Designing a nanobody against a bacterial polysaccharide biosynthesis protein

The target is a bacterial polysaccharide biosynthesis protein: SVSPLFCDLIKSGKPLTITDPNMTRFMMTLEDAVDLVLYAFEHGNNGDIFVQKAPAATIQTLAIALKELLNAHEHPINIIGTRHGEKLYEALLSREEMIAAEDMGDYYRVPPDLRDLNYGKYVEHGDRRISEVEDYNSHNTERLDVEGMKKLLLKLPFIRAIRSGEDYELDS

The starting nanobody, numbered sequentially along its chain: EVQLVESGGGLVQPGRSLTLSCAASGFDVSDFALGWYRQAPGKQRELVAAILFGETYYADSVKGRFTISRDNAKNSIYLQMNSLRPEDTALYYCAAAKFMFALAYWGQGTQVTVSS

Every structure and every effect on binding described here is computed, not measured.

Round 1. A95M/A102M puts two methionines into the nanobody's CDR3. The starting design cannot be placed reliably on the target, so neither alanine has contacts we can assign. Predicted binding is unchanged. The variant has no settled position either, and the starting design remains our reference, the best design so far.

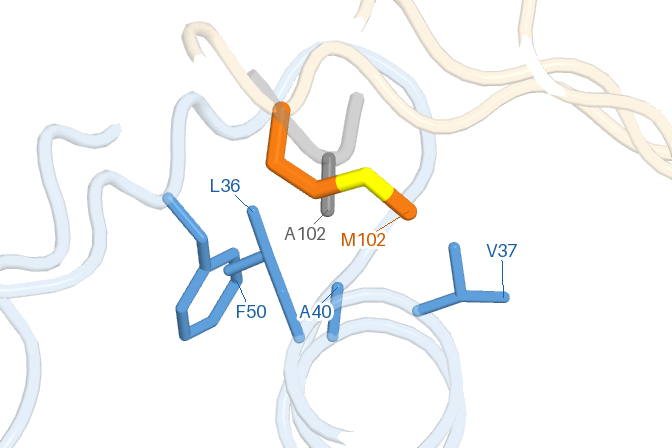
A102M beside target L36, V37, A40 and F50, with the old side chain gray, the new one orange and target residues blue. Throughout, dashed lines are the polar contacts of just the one model drawn; only those that persist from model to model count as bonds in the text.

Round 2. A102V/A104V replaces two CDR3 alanines, again without assignable contacts, with valines. Predicted binding is improved, and this becomes the reference. V102 lies against target helix residues L36, V37 and A40, and V104 against target A40 and F50. Both hydrogen bond backbone to backbone with a target strand, V102 with F50 and V104 with G47 and D48. Valine favors an extended backbone, so it probably supports this pairing while covering the adjacent hydrophobic surface.

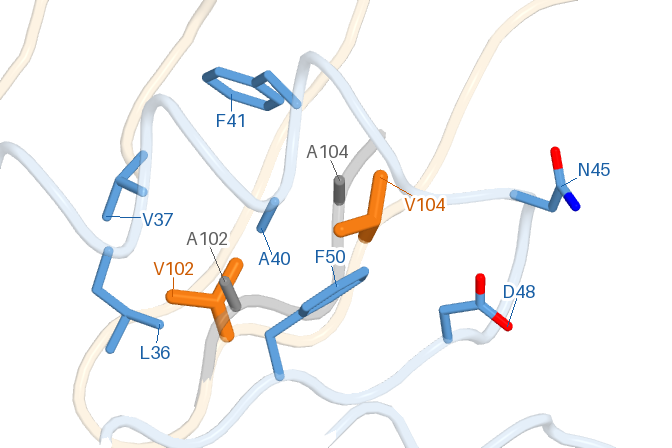
A102V/A104V with target L36, V37, A40, F41, D48 and F50.

Round 3. L52Y/L103N changes two leucines: L52 in CDR2, which touches target V34, V37 and L38, and L103 in CDR3, which rests on target G47 and I49. Predicted binding is reduced, and the variant has no dependable placement. Tyrosine may crowd the helix, or asparagine may be too polar beside target I49, but the two effects cannot be separated.

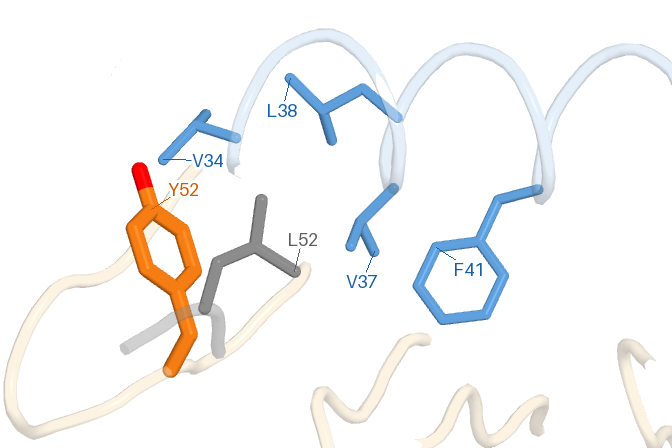
L52Y laid onto the earlier design's pose, with target V34, V37, L38 and F41.

Round 4. F53G/F101R removes a CDR2 ring that covers target L30, A33, V34 and V37, and swaps a CDR3 ring on target I49 for arginine. The pair leaves predicted binding unchanged and is not kept. G53 makes no lasting contact, and binder W106 loses a backbone hydrogen bond to target N46. R101, however, touches target I49 and V51, hydrogen bonds to the backbone of L92 and forms a salt bridge with E97. The gains and losses may cancel.

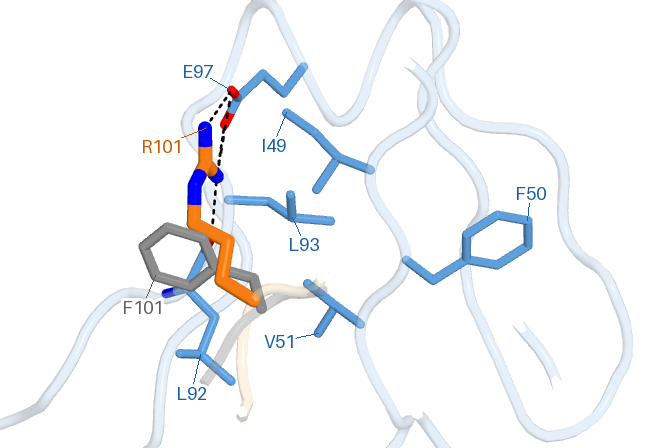
F101R with target I49, V51, L92 and E97.

Round 5. V102A trims the valine lying against target L36, V37 and A40. Predicted binding is about the same, and the reference keeps valine. A102 retains target L36 and the backbone bond to F50. This variant differs from the start only by A104V, which suggests that V104 supplies most of the gain in round 2.

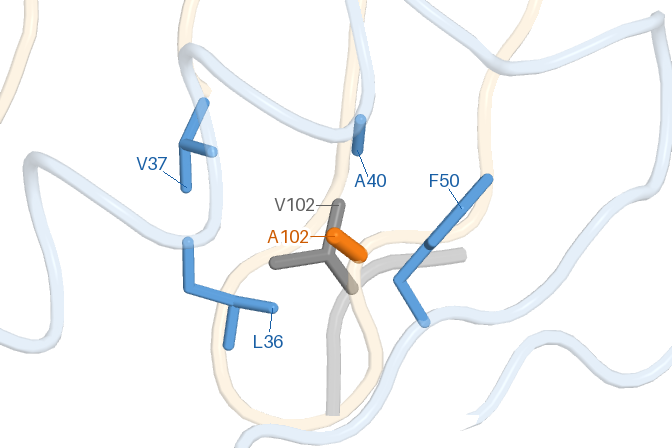
V102A with target L36, V37, A40 and F50.

Round 6. A96Y/Y105F alters two CDR3 residues that only graze target F41 and N46, respectively. There is no real change in predicted binding. The new residues are just as peripheral, so the added ring and the missing hydroxyl probably matter little to the interface.

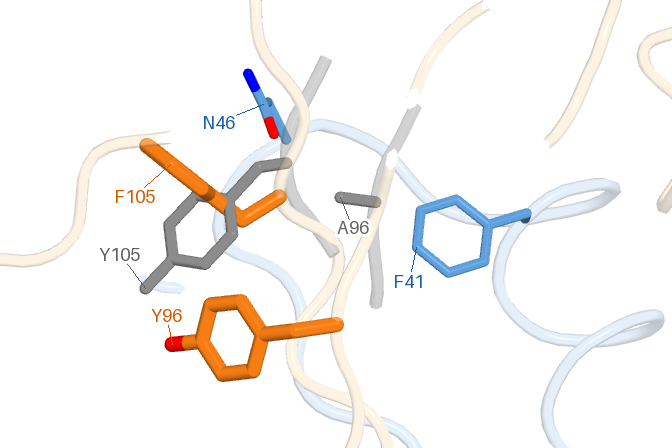
A96Y/Y105F with target F41 and N46.

Round 7. V102Y/L103N changes neighbors in the paired CDR3 segment, where V102 meets target L36, V37 and A40, and L103 meets G47 and I49. The result is reduced predicted binding, with no well-defined complex. L103N is shared with round 3, which makes it a suspect, although tyrosine could also be too large at 102.

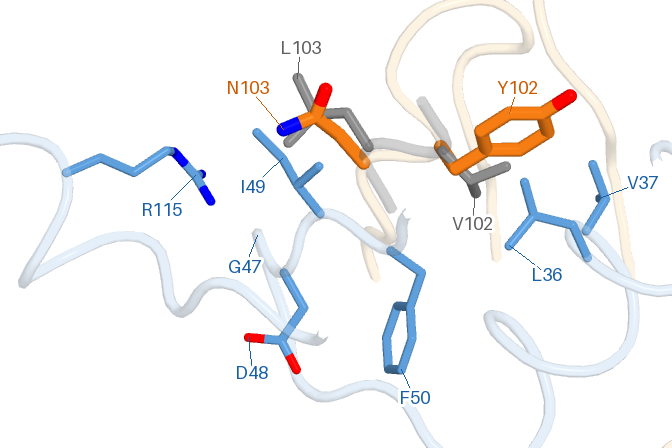
V102Y/L103N with target L36, V37, G47, I49 and F50.

Round 8. V102W/V104L enlarges both valines, which between them cover target L36, V37, A40 and F50. Predicted binding is reduced, and the nanobody's position becomes uncertain. Backbone pairing holds these side chains close to the target, so there is probably too little room for one or both replacements.

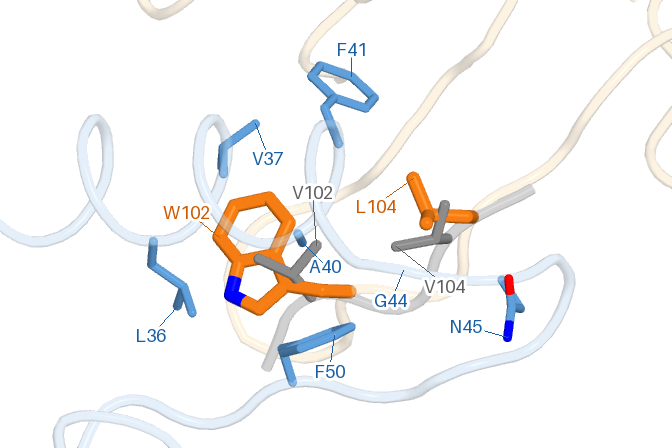
V102W/V104L with target L36, V37, A40, F41 and F50.

Round 9. L34W/F99S/M100A/V102L spans CDR1 and CDR3. Binder L34 brushes target F41, F99 covers target M28 and A33, M100 skims target L36 and L92, and V102 sits against the helix. Predicted binding is essentially unchanged. W34 and S99 make no persistent contact and A100 stays marginal, while L102 keeps the helix contacts and adds packing against target F50. Position 102 seems to accept leucine, though its effect is mixed with the others.

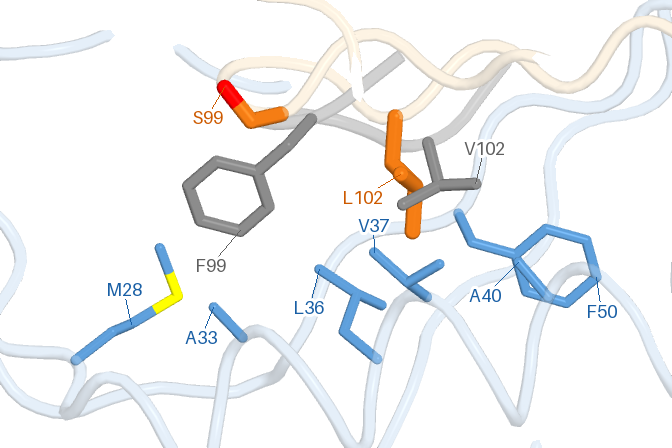
F99S/V102L with target M28, A33, L36, V37, A40 and F50.

Round 10. V104Q/Y105T replaces the valine against target A40 and F50 and the tyrosine at the fringe of target N46. This pair reduces predicted binding and leaves no reliable binding mode. The likelier cause is glutamine, a longer, polar side chain in a close hydrophobic site, but a cost from T105 cannot be excluded.

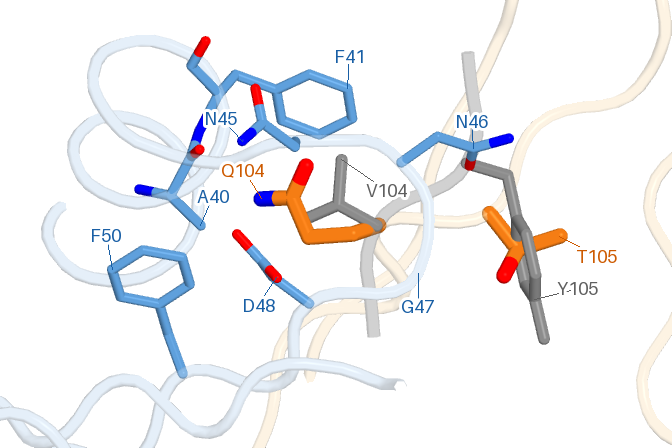
V104Q/Y105T with target A40, F41, N46 and F50.

Round 11. M100K/F101R puts two positive charges into CDR3, where M100 lightly touches target L36 and L92, and F101 rests on target I49. Predicted binding is greatly improved, making this the reference. K100 lies along target M28 and L92 and forms a salt bridge with E90. R101 keeps target I49, hydrogen bonds to the L92 backbone and pairs with E97. These side chains plausibly suit the site because their aliphatic stems cover hydrophobic residues while their tips reach glutamates. Neither is tested alone, so the credit belongs to the pair.

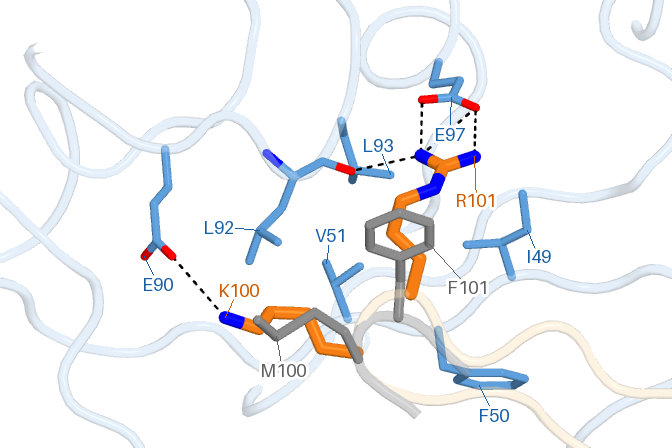
M100K/F101R with target I49, E90, L92 and E97.

Round 12. A97T adds a branch and a hydroxyl to a CDR3 alanine that sits against target F41. Predicted binding is reduced. T97 still touches F41, but binder A95 loses its contact with that residue, and framework R45 loses its hydrogen bond to the F41 backbone. The larger side chain probably disturbs a close fit around the ring.

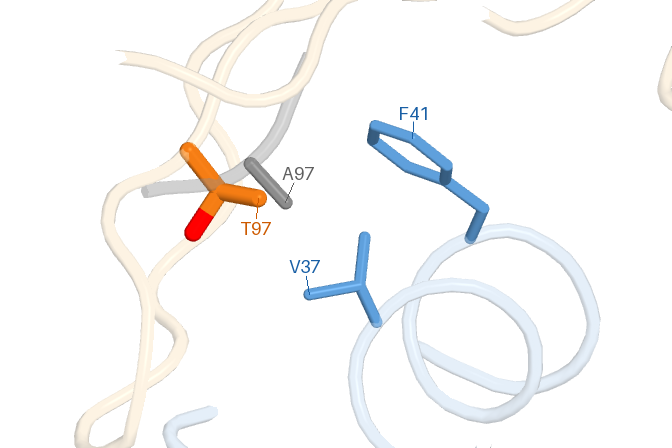
A97T with target V37 and F41.

Round 13. F53W/Y57W enlarges two CDR2 aromatics. F53 covers target L30, A33, V34 and V37, while Y57 touches target V34. With these changes, predicted binding is reduced. Neither tryptophan holds a contact, binder A33 and L52 lose target V37, and binder A97 loses target F41. The bulkier rings may shift the nanobody's seating on the helix.

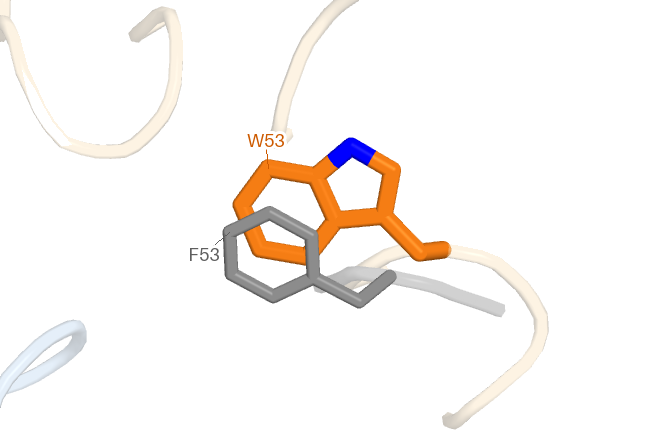
F53W with the old binder laid onto the new pose and no target residue near enough to draw.

Round 14. G35A adds a methyl group in CDR1, where the glycine hardly reaches target F41. Predicted binding is improved, and the change joins the reference. A35 now packs against F41, although binder L52 loses target V37. The methyl likely fills a small gap beside the ring, and may also steady the backbone.

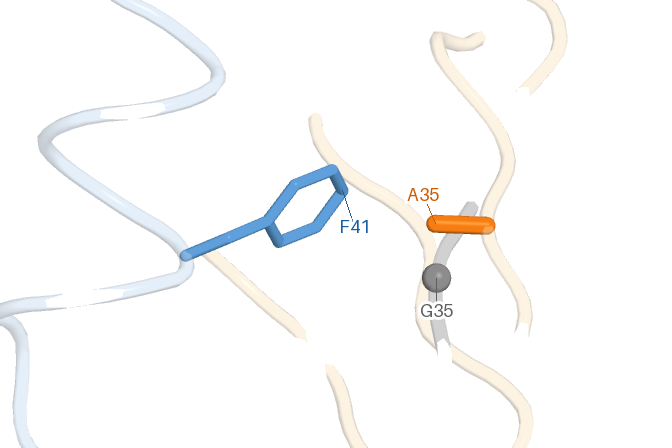
G35A with target F41.

Round 15. D28N/Y57V/K98T/L103I involves all three CDRs. Binder D28 and K98 have no stable contacts, Y57 now only grazes target V34, and L103 rests on target G47 and I49. Predicted binding improves by a large margin, and all four are carried forward. N28 and V57 make no lasting contact, T98 brushes target V37, and I103 keeps only G47. Binder F99 moves from target M28 and A33 to V37, which binder F53 leaves, and W106 gains target N45. These modest shifts do not explain so large a gain. The β-branched residues might stabilize the nanobody's strands, but no single change can be credited.

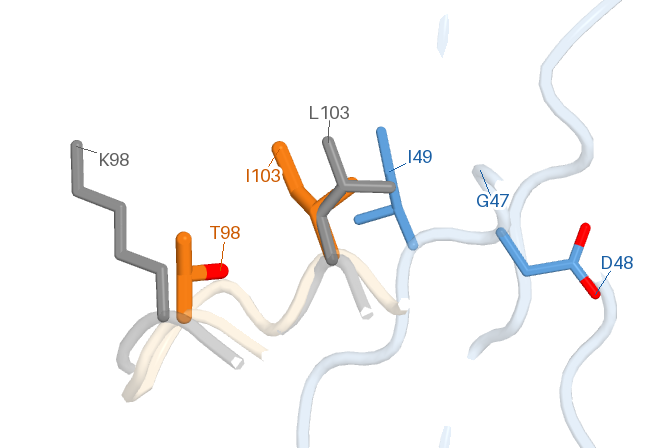
K98T/L103I with target G47, D48 and I49.

Round 16. N28A/A35G/L52I/G54D alters CDR1 and CDR2. Binder A35 touches target F41 and L52 touches target L38, while N28 and G54 have no regular partner. Predicted binding stays level, so the reference stands. G35 largely gives up F41, I52 reaches target V34, V37 and L38, and the other two remain uninvolved. Given round 14, broader packing at 52 may offset the lost methyl.

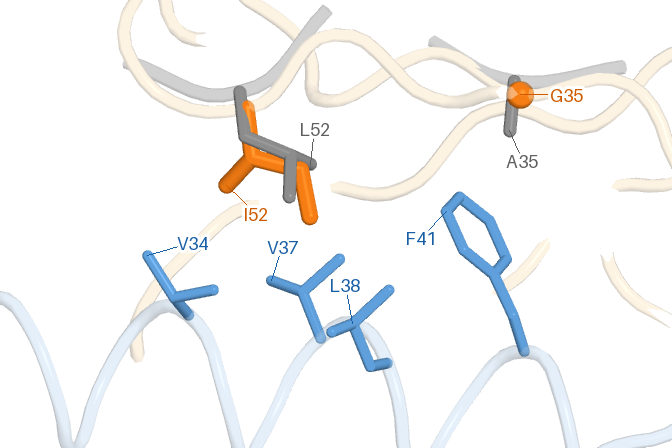
A35G/L52I with target V34, V37, L38 and F41.

Round 17. A96G/Y105F changes the CDR3 residues that skim target F41 and N46. Predicted binding is unchanged, and both contacts remain slight. Together with round 6, this suggests that side-chain size at 96 and the hydroxyl at 105 contribute little.

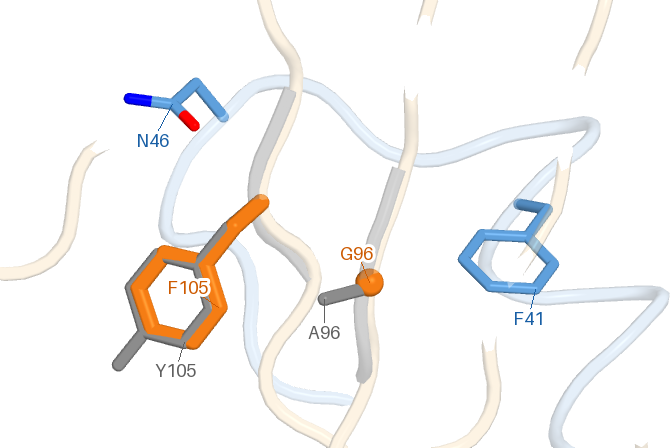
A96G/Y105F with target F41 and N46.

Round 18. A33F/V102I/V104N/Y105H combines one CDR1 change with three in CDR3. Binder A33 grazes target V37 and F41, V102 meets target L36, A40 and F50, V104 meets target A40, F41 and F50, and Y105 brushes target N46. Predicted binding is sharply reduced. F33 and I102 both touch target V37, H105 stays peripheral, and the strand pairing survives. N104 touches target A40 and hydrogen bonds to its backbone but loses F41 and F50, while binder W106 loses its bond to target G44. A polar amide in this hydrophobic site is a plausible cause, consistent with round 10, though the other changes may contribute.

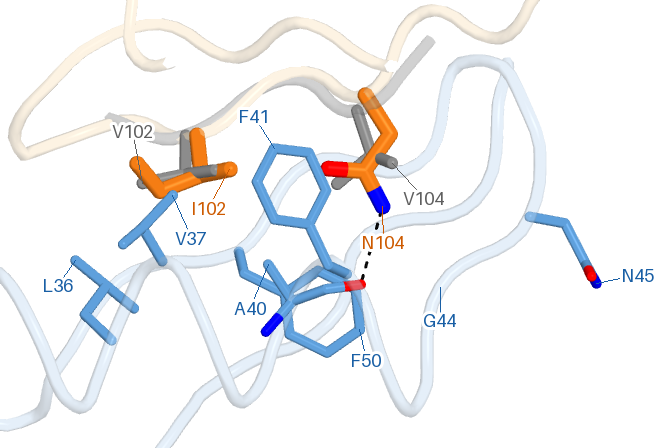
V102I/V104N with target L36, V37, A40, F41 and F50.

The best design is the round 15 reference, carrying D28N/G35A/Y57V/K98T/M100K/F101R/A102V/L103I/A104V. Its predicted binding is greatly improved over the start, and its interface is modelled with confidence.

Its sequence: EVQLVESGGGLVQPGRSLTLSCAASGFNVSDFALAWYRQAPGKQRELVAAILFGETVYADSVKGRFTISRDNAKNSIYLQMNSLRPEDTALYYCAAATFKRVIVYWGQGTQVTVSS

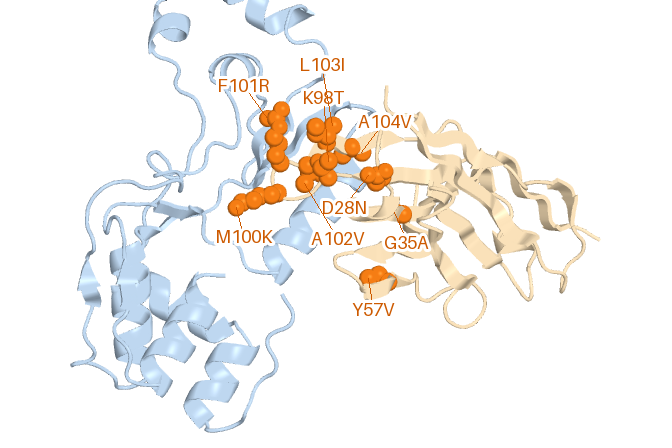
The final complex, with the target pale blue, the binder pale orange and side chains that differ from the start as orange spheres.

The predictions favor a binder whose CDR3 pairs with the target strand from G47 to F50 and presents compact hydrophobic side chains. Valine at binder position 104 has the clearest support. Position 102 accommodates alanine, valine or leucine, and 103 leucine or isoleucine. Every variant with an aromatic at 102, or a polar amide at 103 or 104, has reduced predicted binding, though always alongside other changes. Just before this segment, the favored pair is K100 and R101, long basic residues that reach target E90 and E97.

Around target F41, the models favor a close enclosure of binder alanines at 35, 95 and 97, together with Y37, V104 and W106, while R45 bonds to the target backbone. The fit appears tight: alanine is preferred to glycine at 35, but even threonine is disfavored at 97. Binder L52, F53 and F99 cover the rest of the helix with hydrophobic side chains, and paired tryptophans at 53 and 57 are best avoided. Changes at 96, and phenylalanine at 105, are expected to make little difference.